Scientist: The starting design is a nanobody against an HTH tetR-type domain-containing protein from Eubacteriales.

The target sequence is: MRITKDPAVRRQEIVEQARLQFEARGISKTSMNEIAVGVGVAKGLIYYYFPSKEHLVEEVISQFIQELDESLSQIIQRGDLDFYAKLTAILELYFSAIRSHPTVMVFSPADPGVFSLIRERMSEIALRHAGVLLQQGMQQNLIQIRYPEHMLRMLIRGLGDLYIEGVRQLPILVTLIEQTLGLEKERLYLNERCLSGPD

The starting nanobody is: QVQLVETGGGLVQAGGSLRLSCAASGNIFSINVMGWFRQAPGKQRELVAAINIVGLTNYADSVKGRFTISRDNTKGSVYLQMNSLKPEDTAVYYCAATTGLKLTLYADYWGRGTQVTVSS

Backbone model:
């Protein structure tokens, strides 16, 4: 007789195991049965919580996005960081999250629906948090640009496209951010390790 | 692959202090969160403290105010300063690291552990 765990705990174990296997082998090469084996449960129990692999993938991605969203919000709310420190920390965390979850998980062109979902959600949280920081920078007279919401949208989506296309060099990305937002040169200092490409 | 090596454990009297160190080697660029778990005899392994690449920290309630986690991203090292130690802090302390955004029992990498013993 198997001891029954709290359903919420069991559900989370399935999500954590799925994340590990998706990162190791890729989403397309991981089956629901393999995830069940990794958790140590019958395949039927997996399907009780997640009717399909697609539902499980969506939950893994949703939790990743939520965790990133929460971490970015915490940085913005820090009263001990000035504008440039917040901007630096947000950029480092965002790019570290992207780099640490390579094309298999976050940028997976082999799974176009998943890729589009991840890209859209990442852009949404980036735009939301950068928008808050943009307003703080404008109130402090650190940013003086016209049409700031449109400029920010263009910057975030453009940076995302450039990153996918292989433009990941720190000097280029920093320069684009500085020029678009009208920031002082060389006030952004990013850790090069956060921006290393998947090569 | 990432390898984690803990140092700094030992025997200390109650009220004393210890500093644990954990050095990561290998592909340390992939690591987002590093931290410490502990496991006392007969107990489940529990999170003690975690720190992410931008310095956001998380502590177990039982160690808040006594333990401080810090991180050197350049060296790939994490440190745990343990002050005002109690016999209840006696455990094997494990360094852990993950590419994910939260350090859980499903961390990607684990050290071998270092014994901390606090005598009364």
């Amino acid at each position: 007789m198997r001891i029954t765990k709290d359903p919420a705990v069991r559900r989370q174990e399935i999500v954590e195991q799925a994340r590990l296997q998706f990162e190791a082998r890729g989403i397309s090469k991981t089956s629901m049965n393999e995830i069940a084996v990794g958790v140590g449960v019958a395949k039927g129990l997996i399907y009780y919580y997640f009717p399909s692999k697609e539902h499980l993938v969506e939950e893994v991605i949703s939790q990743f996005i939520q965790e990133l969203d929460e971490s970015l919000s915490q940085i913005i709310q820090r009263g001990d960081l000035d504008f440039y420190a917040k901007l630096t920390a947000i950029l480092e965390l965002y790019f570290s999250a992207i780099r640490s979850h390579p094309t298999v998980m976050v940028f997976s062109p082999a799974d176009p629906g998943v890729f589009s979902l991840i890209r859209e959600r990442m852009s949404e949280i980036a735009l939301r948090h950068a928008g808050v920081l943009l307003q703080q920078g404008m109130q402090q007279n650190l940013i003086q640009i016209r049409y700031p919401e449109h400029m920010l949208r263009m910057l975030i989506r453009g940076l995302g496209d450039l990153y996918i296309e292989g433009v990941r060099q720190l000097p280029i990305l920093v320069t684009l951010i500085e020029q678009t937002l009208g920031l002082e040169k060389e006030r952004l200092y990013l850790n090069e390790r956060c921006l290393s490409g998947p090569d | 692959q990432v390898q984690l090596v803990e140092t700094g454990g030992g025997l200390v009297q109650a009220g004393g202090s210890l500093r644990l160190s954990c050095a990561a080697s290998g592909n340390i660029f992939s690591i987002n969160v590093m931290g410490w778990f502990r496991q006392a005899p007969g107990k489940q392994r529990e999170l003690v403290a975690a720190i992410n690449i931008v310095g956001l920290t998380n502590y177990a309630d039982s160690v808040k105010g006594r333990f401080t986690i810090s991180r050197d991203n350049t060296k790939g090292s994490v440190y745990l300063q343990m002050n005002s130690l109690k016999p209840e802090d006696t455990a094997v302390y494990y360094c852990a690291a993950t590419t994910g955004l939260k350090l859980t029992l499903y961390a990607d990498y684990w050290g071998r552990g270092t014994q901390v013993t606090v005598s009364s």

How does it sit?

Colleague: Mostly across the target's helices. The structures are models, and every effect on binding comes from a calculation rather than an experiment. Numbering runs sequentially along each chain, with no antibody scheme.

In CDR1, F29 rests against target R193, and S30 makes a backbone hydrogen bond with target S100. In CDR2, V54 meets target A89, E92 and L93, while L56 lies along target S71, Q74 and I75. In CDR3, L101 sits against target F64, E67 and L68. Further along that loop, Y106 covers target E13, E16 and L20 and has a backbone hydrogen bond with target R19.

Scientist: What does the mutation F29D do in CDR1?

Colleague: Predicted binding hardly changes. Aspartate keeps the contact with target R193, adds a salt bridge to it and gains a backbone hydrogen bond with target R99. The charge suits these arginines, but may only repay the cost of losing the ring and shedding water. We keep the starting design.

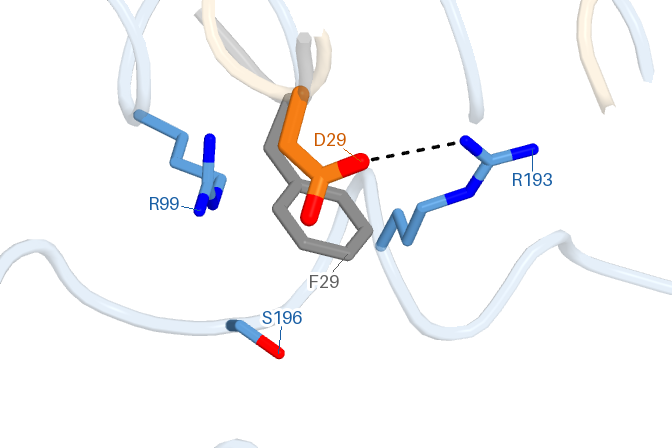
F29D beside target R99, R193 and S196, with the old side chain gray, the new one orange and target residues blue. These views use one predicted model apiece and draw its polar contacts as dashes; only those that persist from model to model count as bonds in the text.

Scientist: And Y106I, in CDR3?

Colleague: That variant is predicted to bind far worse. Tyrosine lay across target E13, E16 and L20, whereas with isoleucine the model finds no reliable placement for the nanobody. A short, branched side chain probably cannot replace the ring's broad face.

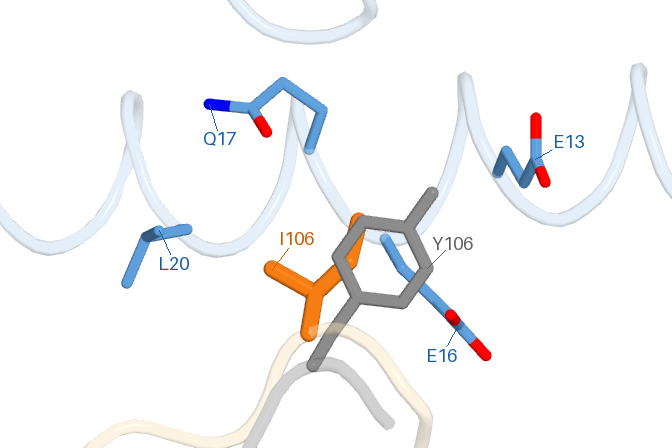
Y106I with target E13, E16, Q17 and L20.

Scientist: What about a polar residue there, Y106T?

Colleague: Again, much worse predicted binding, and no dependable pose. Threonine has a hydroxyl, as tyrosine does, but lacks its reach and flat surface. Together, these variants suggest that size and shape matter here, so Y106 stays.

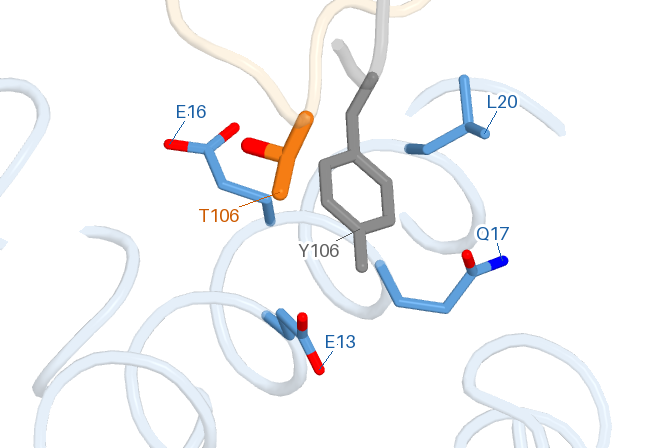
Y106T with target E13, E16, Q17 and L20.

Scientist: How does G100R fare, also in CDR3?

Colleague: It is predicted to bind better. Glycine only grazed target R19 and H101. Arginine reaches out to form salt bridges with target E16 and E67, and lies against target R19 despite their shared positive charge. Pairing with the glutamates plausibly outweighs that repulsion.

Other contacts shift too. Binder Y106 gains target Q12 but gives up L20 and the backbone bond with R19, and binder D108 is no longer close to the like-charged target E23. This variant becomes the running best.

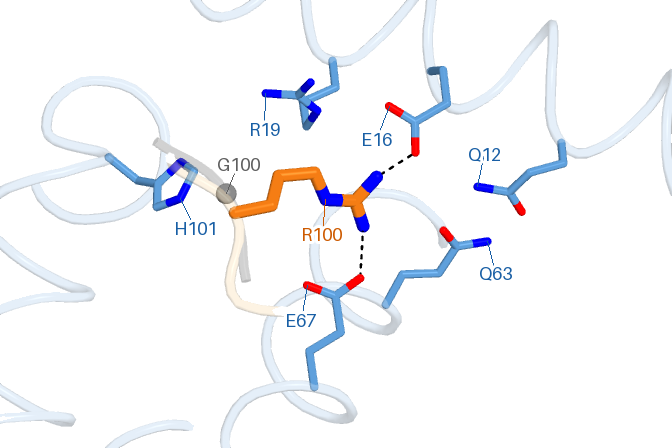
G100R among target Q12, E16, R19, Q63, E67 and H101.

Scientist: With that in place, what comes of V33T in CDR1?

Colleague: The variant is predicted to bind worse than the running best. Neither valine nor threonine has a lasting contact with the target. Elsewhere, binder R100 gains a hydrogen bond to target Q63 and binder K102 a salt bridge with target E70, while binder L56 loses target R78. These changes don't clearly explain the drop, though valine may help support the loops. V33 is retained.

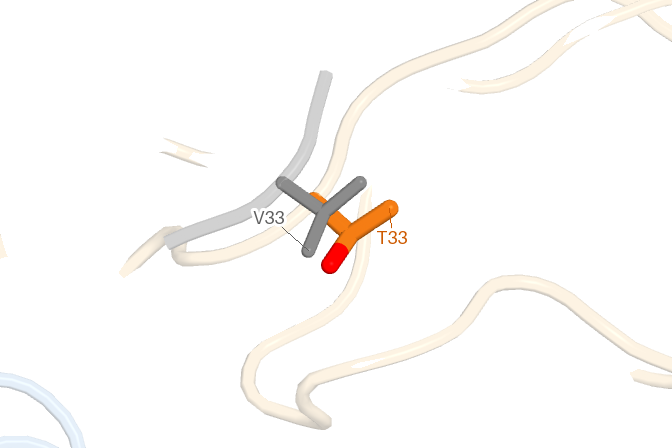
V33T, with no target residue near enough to draw.

Scientist: What does F29D do now that the binder carries R100?

Colleague: It is predicted to bind about as well as the running best. Phenylalanine here already has both the backbone bond with target R99 and the contact with R193. Aspartate preserves them and adds the salt bridge to R193, without a net gain. F29 remains.

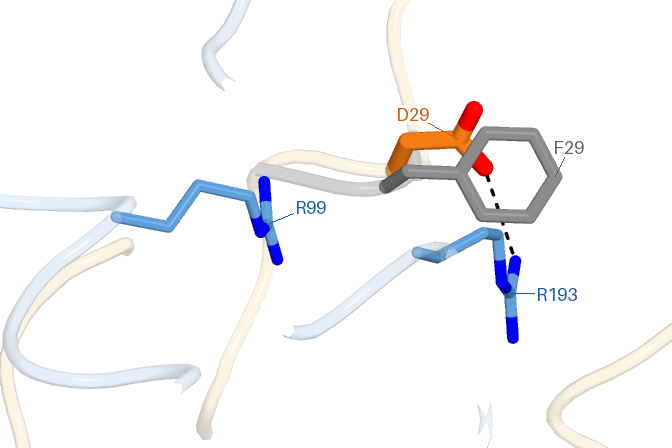
F29D on the G100R design, with target R99 and R193.

Scientist: Back in CDR3, what about R100V?

Colleague: It is predicted to bind far worse, and the model cannot settle on a pose. Valine cannot make arginine's salt bridges with target E16 and E67. Glycine lacked those too yet held a pose, so branching next to the backbone may also disturb the loop.

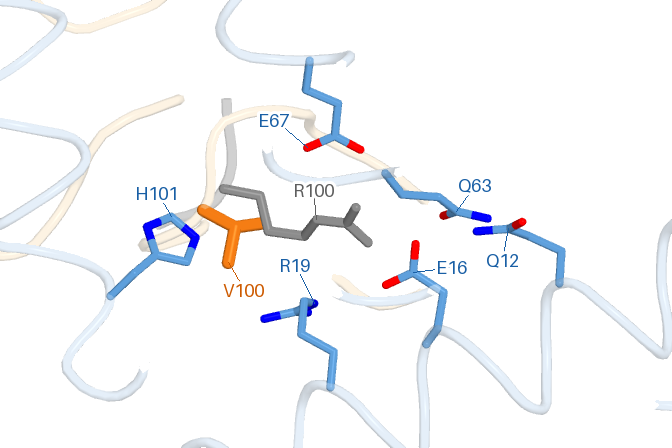
R100V among target Q12, E16, R19, Q63, E67 and H101.

Scientist: What happens with N52F in CDR2?

Colleague: Predicted binding falls sharply. Asparagine only brushes target L93, and with phenylalanine the complex has no trustworthy arrangement. A ring might seem a good partner for leucine, but there may be too little room for it. The binder keeps N52.

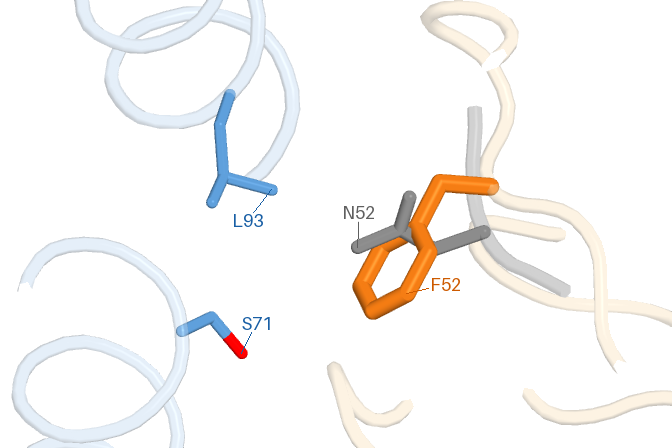
N52F near target S71 and L93.

Scientist: And N32L, in CDR1?

Colleague: This one is predicted to bind better. Asparagine made only glancing contact with target S96 and A97, while leucine settles against target S96 and S100. Binder L101 also picks up target L93. Leucine probably fills a loose spot along the helix without burying a polar amide. The running best now carries both N32L and G100R.

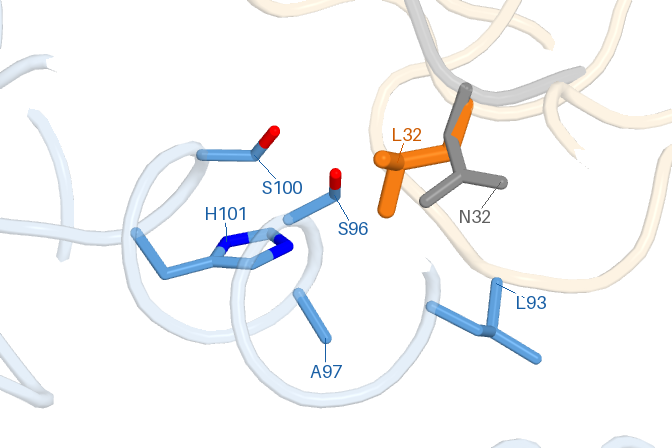
N32L with target L93, S96, A97, S100 and H101.

Scientist: What does N27P do, earlier in that loop?

Colleague: It makes no real difference to predicted binding. Neither residue engages the target consistently. The loop seems to tolerate proline's rigidity without benefiting, and the mutation is not carried forward.

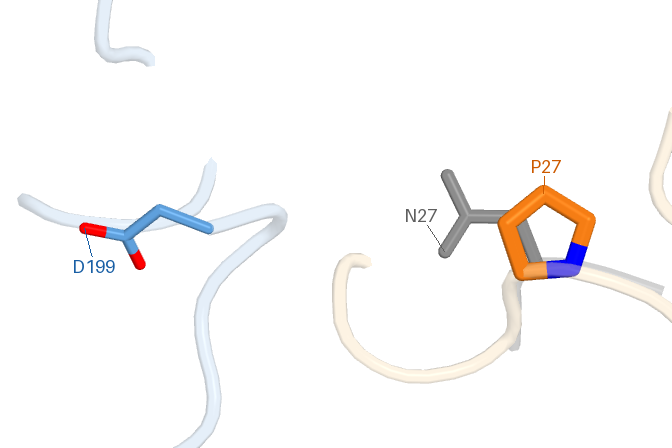
N27P near target D199.

Scientist: How does R100H compare in CDR3?

Colleague: It is predicted to bind worse. Histidine still lies against target R19 and now hydrogen-bonds to it, but the salt bridges with target E16 and E67 disappear. Being shorter and mostly neutral, it relieves the repulsion from R19, apparently by too little to make up for the glutamates.

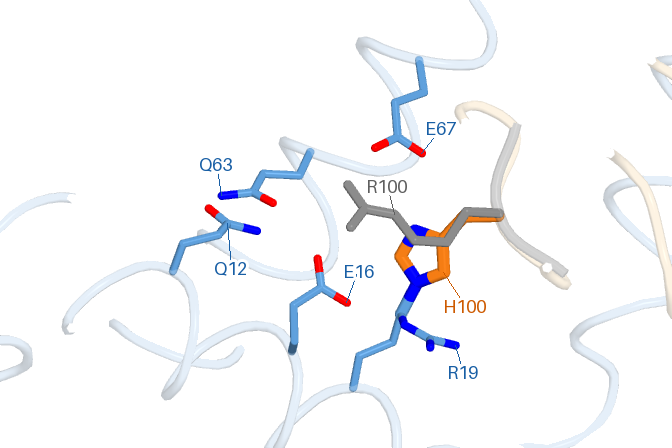
R100H with target Q12, E16, R19, Q63 and E67.

Scientist: What about N52R in CDR2?

Colleague: Predicted binding is much worse. Asparagine's light touch on target L93 gives way to a complex the model cannot place with any certainty. Arginine and phenylalanine differ in chemistry but are both large, which points to crowding at this position.

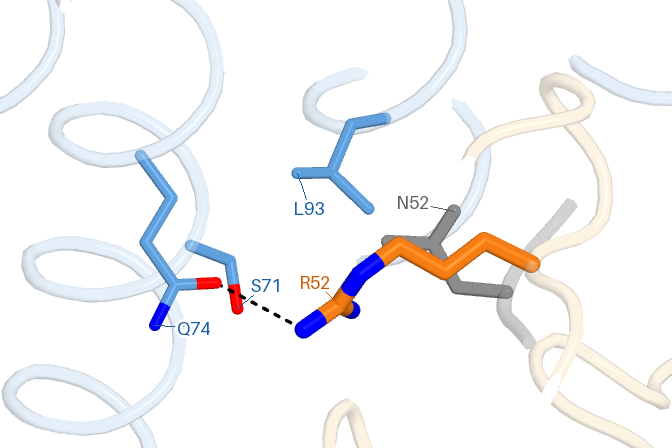
N52R near target S71, Q74 and L93.

Scientist: And V54F, in the same loop?

Colleague: The variant is predicted to bind far worse. In the running best, valine nestles among target I75, A89 and L93, and phenylalanine leaves no credible pose. The patch is hydrophobic, but it probably accommodates only a compact side chain. V54 stays.

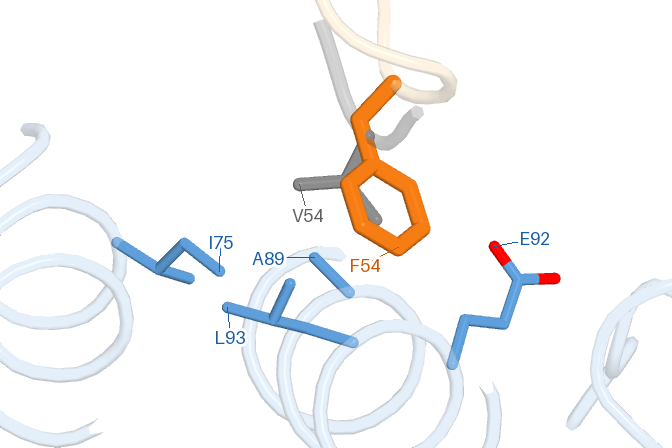
V54F with target I75, A89, E92 and L93.

Scientist: What does R100P do to CDR3?

Colleague: It brings a large loss in predicted binding. Proline keeps the contact with target R19 but has no salt bridges to target E16 and E67, and binder Y106 loses target Q12. Binder framework residue R71 is no longer close to the like-charged target R193, which does not rescue the variant. Histidine also lost the salt bridges at a smaller cost, so proline may additionally constrain the backbone unfavorably.

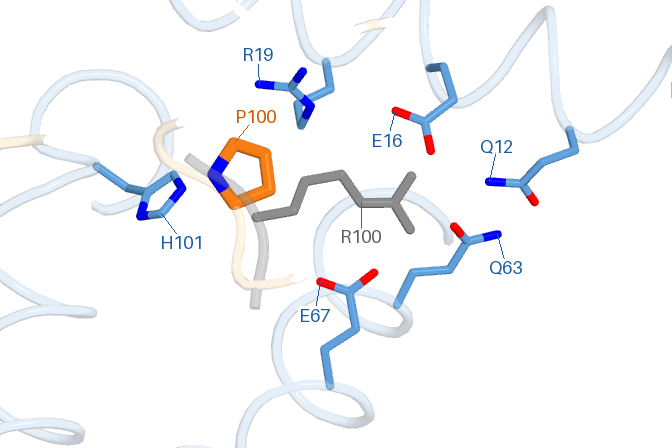
R100P among target Q12, E16, R19, Q63, E67 and H101.

Scientist: And F29Y, in CDR1?

Colleague: Predicted binding is essentially level with the running best. Tyrosine leans on target R99, giving up the backbone bond with it and the contact with target R193. Binder R71 again loses its proximity to R193. Gains and losses may cancel, and the mutation is not kept.

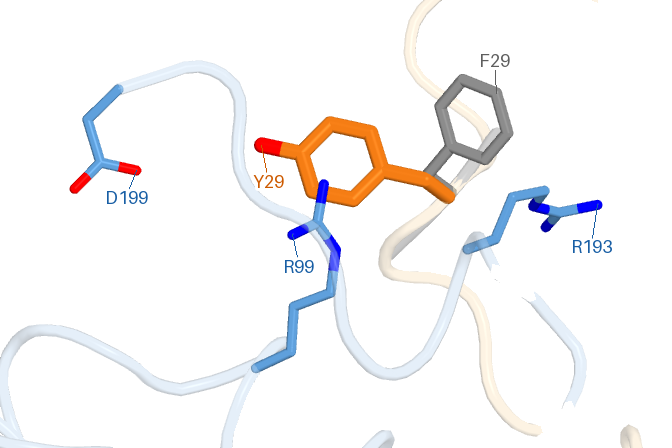
F29Y with target R99, R193 and D199.

Scientist: Which design comes out best overall?

Colleague: The one with N32L and G100R. It is predicted to bind far better than the starting design, and its interface is modelled with confidence.

Its sequence is: QVQLVETGGGLVQAGGSLRLSCAASGNIFSILVMGWFRQAPGKQRELVAAINIVGLTNYADSVKGRFTISRDNTKGSVYLQMNSLKPEDTAVYYCAATTRLKLTLYADYWGRGTQVTVSS

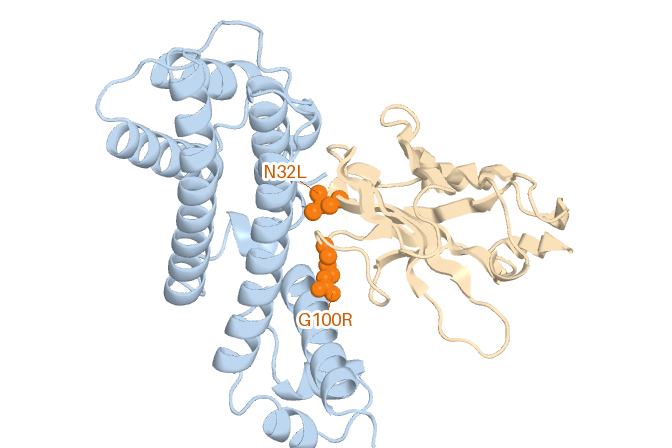
The whole final complex, with the target pale blue, the binder pale orange and the side chains changed by N32L and G100R as orange spheres.

Scientist: So what does this target want from a binder?

Colleague: In CDR3, the predictions favor a long, positive side chain at binder position 100, where arginine spans target E16 and E67. They also favor keeping tyrosine's broad ring at 106, against target Q12, E13 and E16. In CDR1 they favor leucine at 32, against target S96 and S100, and in CDR2 a compact hydrophobic residue at 54, among target I75, A89 and L93.

Binder L101, against target F64, E67, L68 and L93, and binder L56, against target Q74, I75 and R78, also carry the modelled interface, though no variant tests them. Binder positions 27 and 29 accept the mutations tried without gain, even when a salt bridge is added.

The predictions argue against bulky residues at binder positions 52 and 54, small branched ones at 106, and valine, proline or histidine in place of R100. They also favor leaving binder V33 alone, even though it has no lasting contact with the target.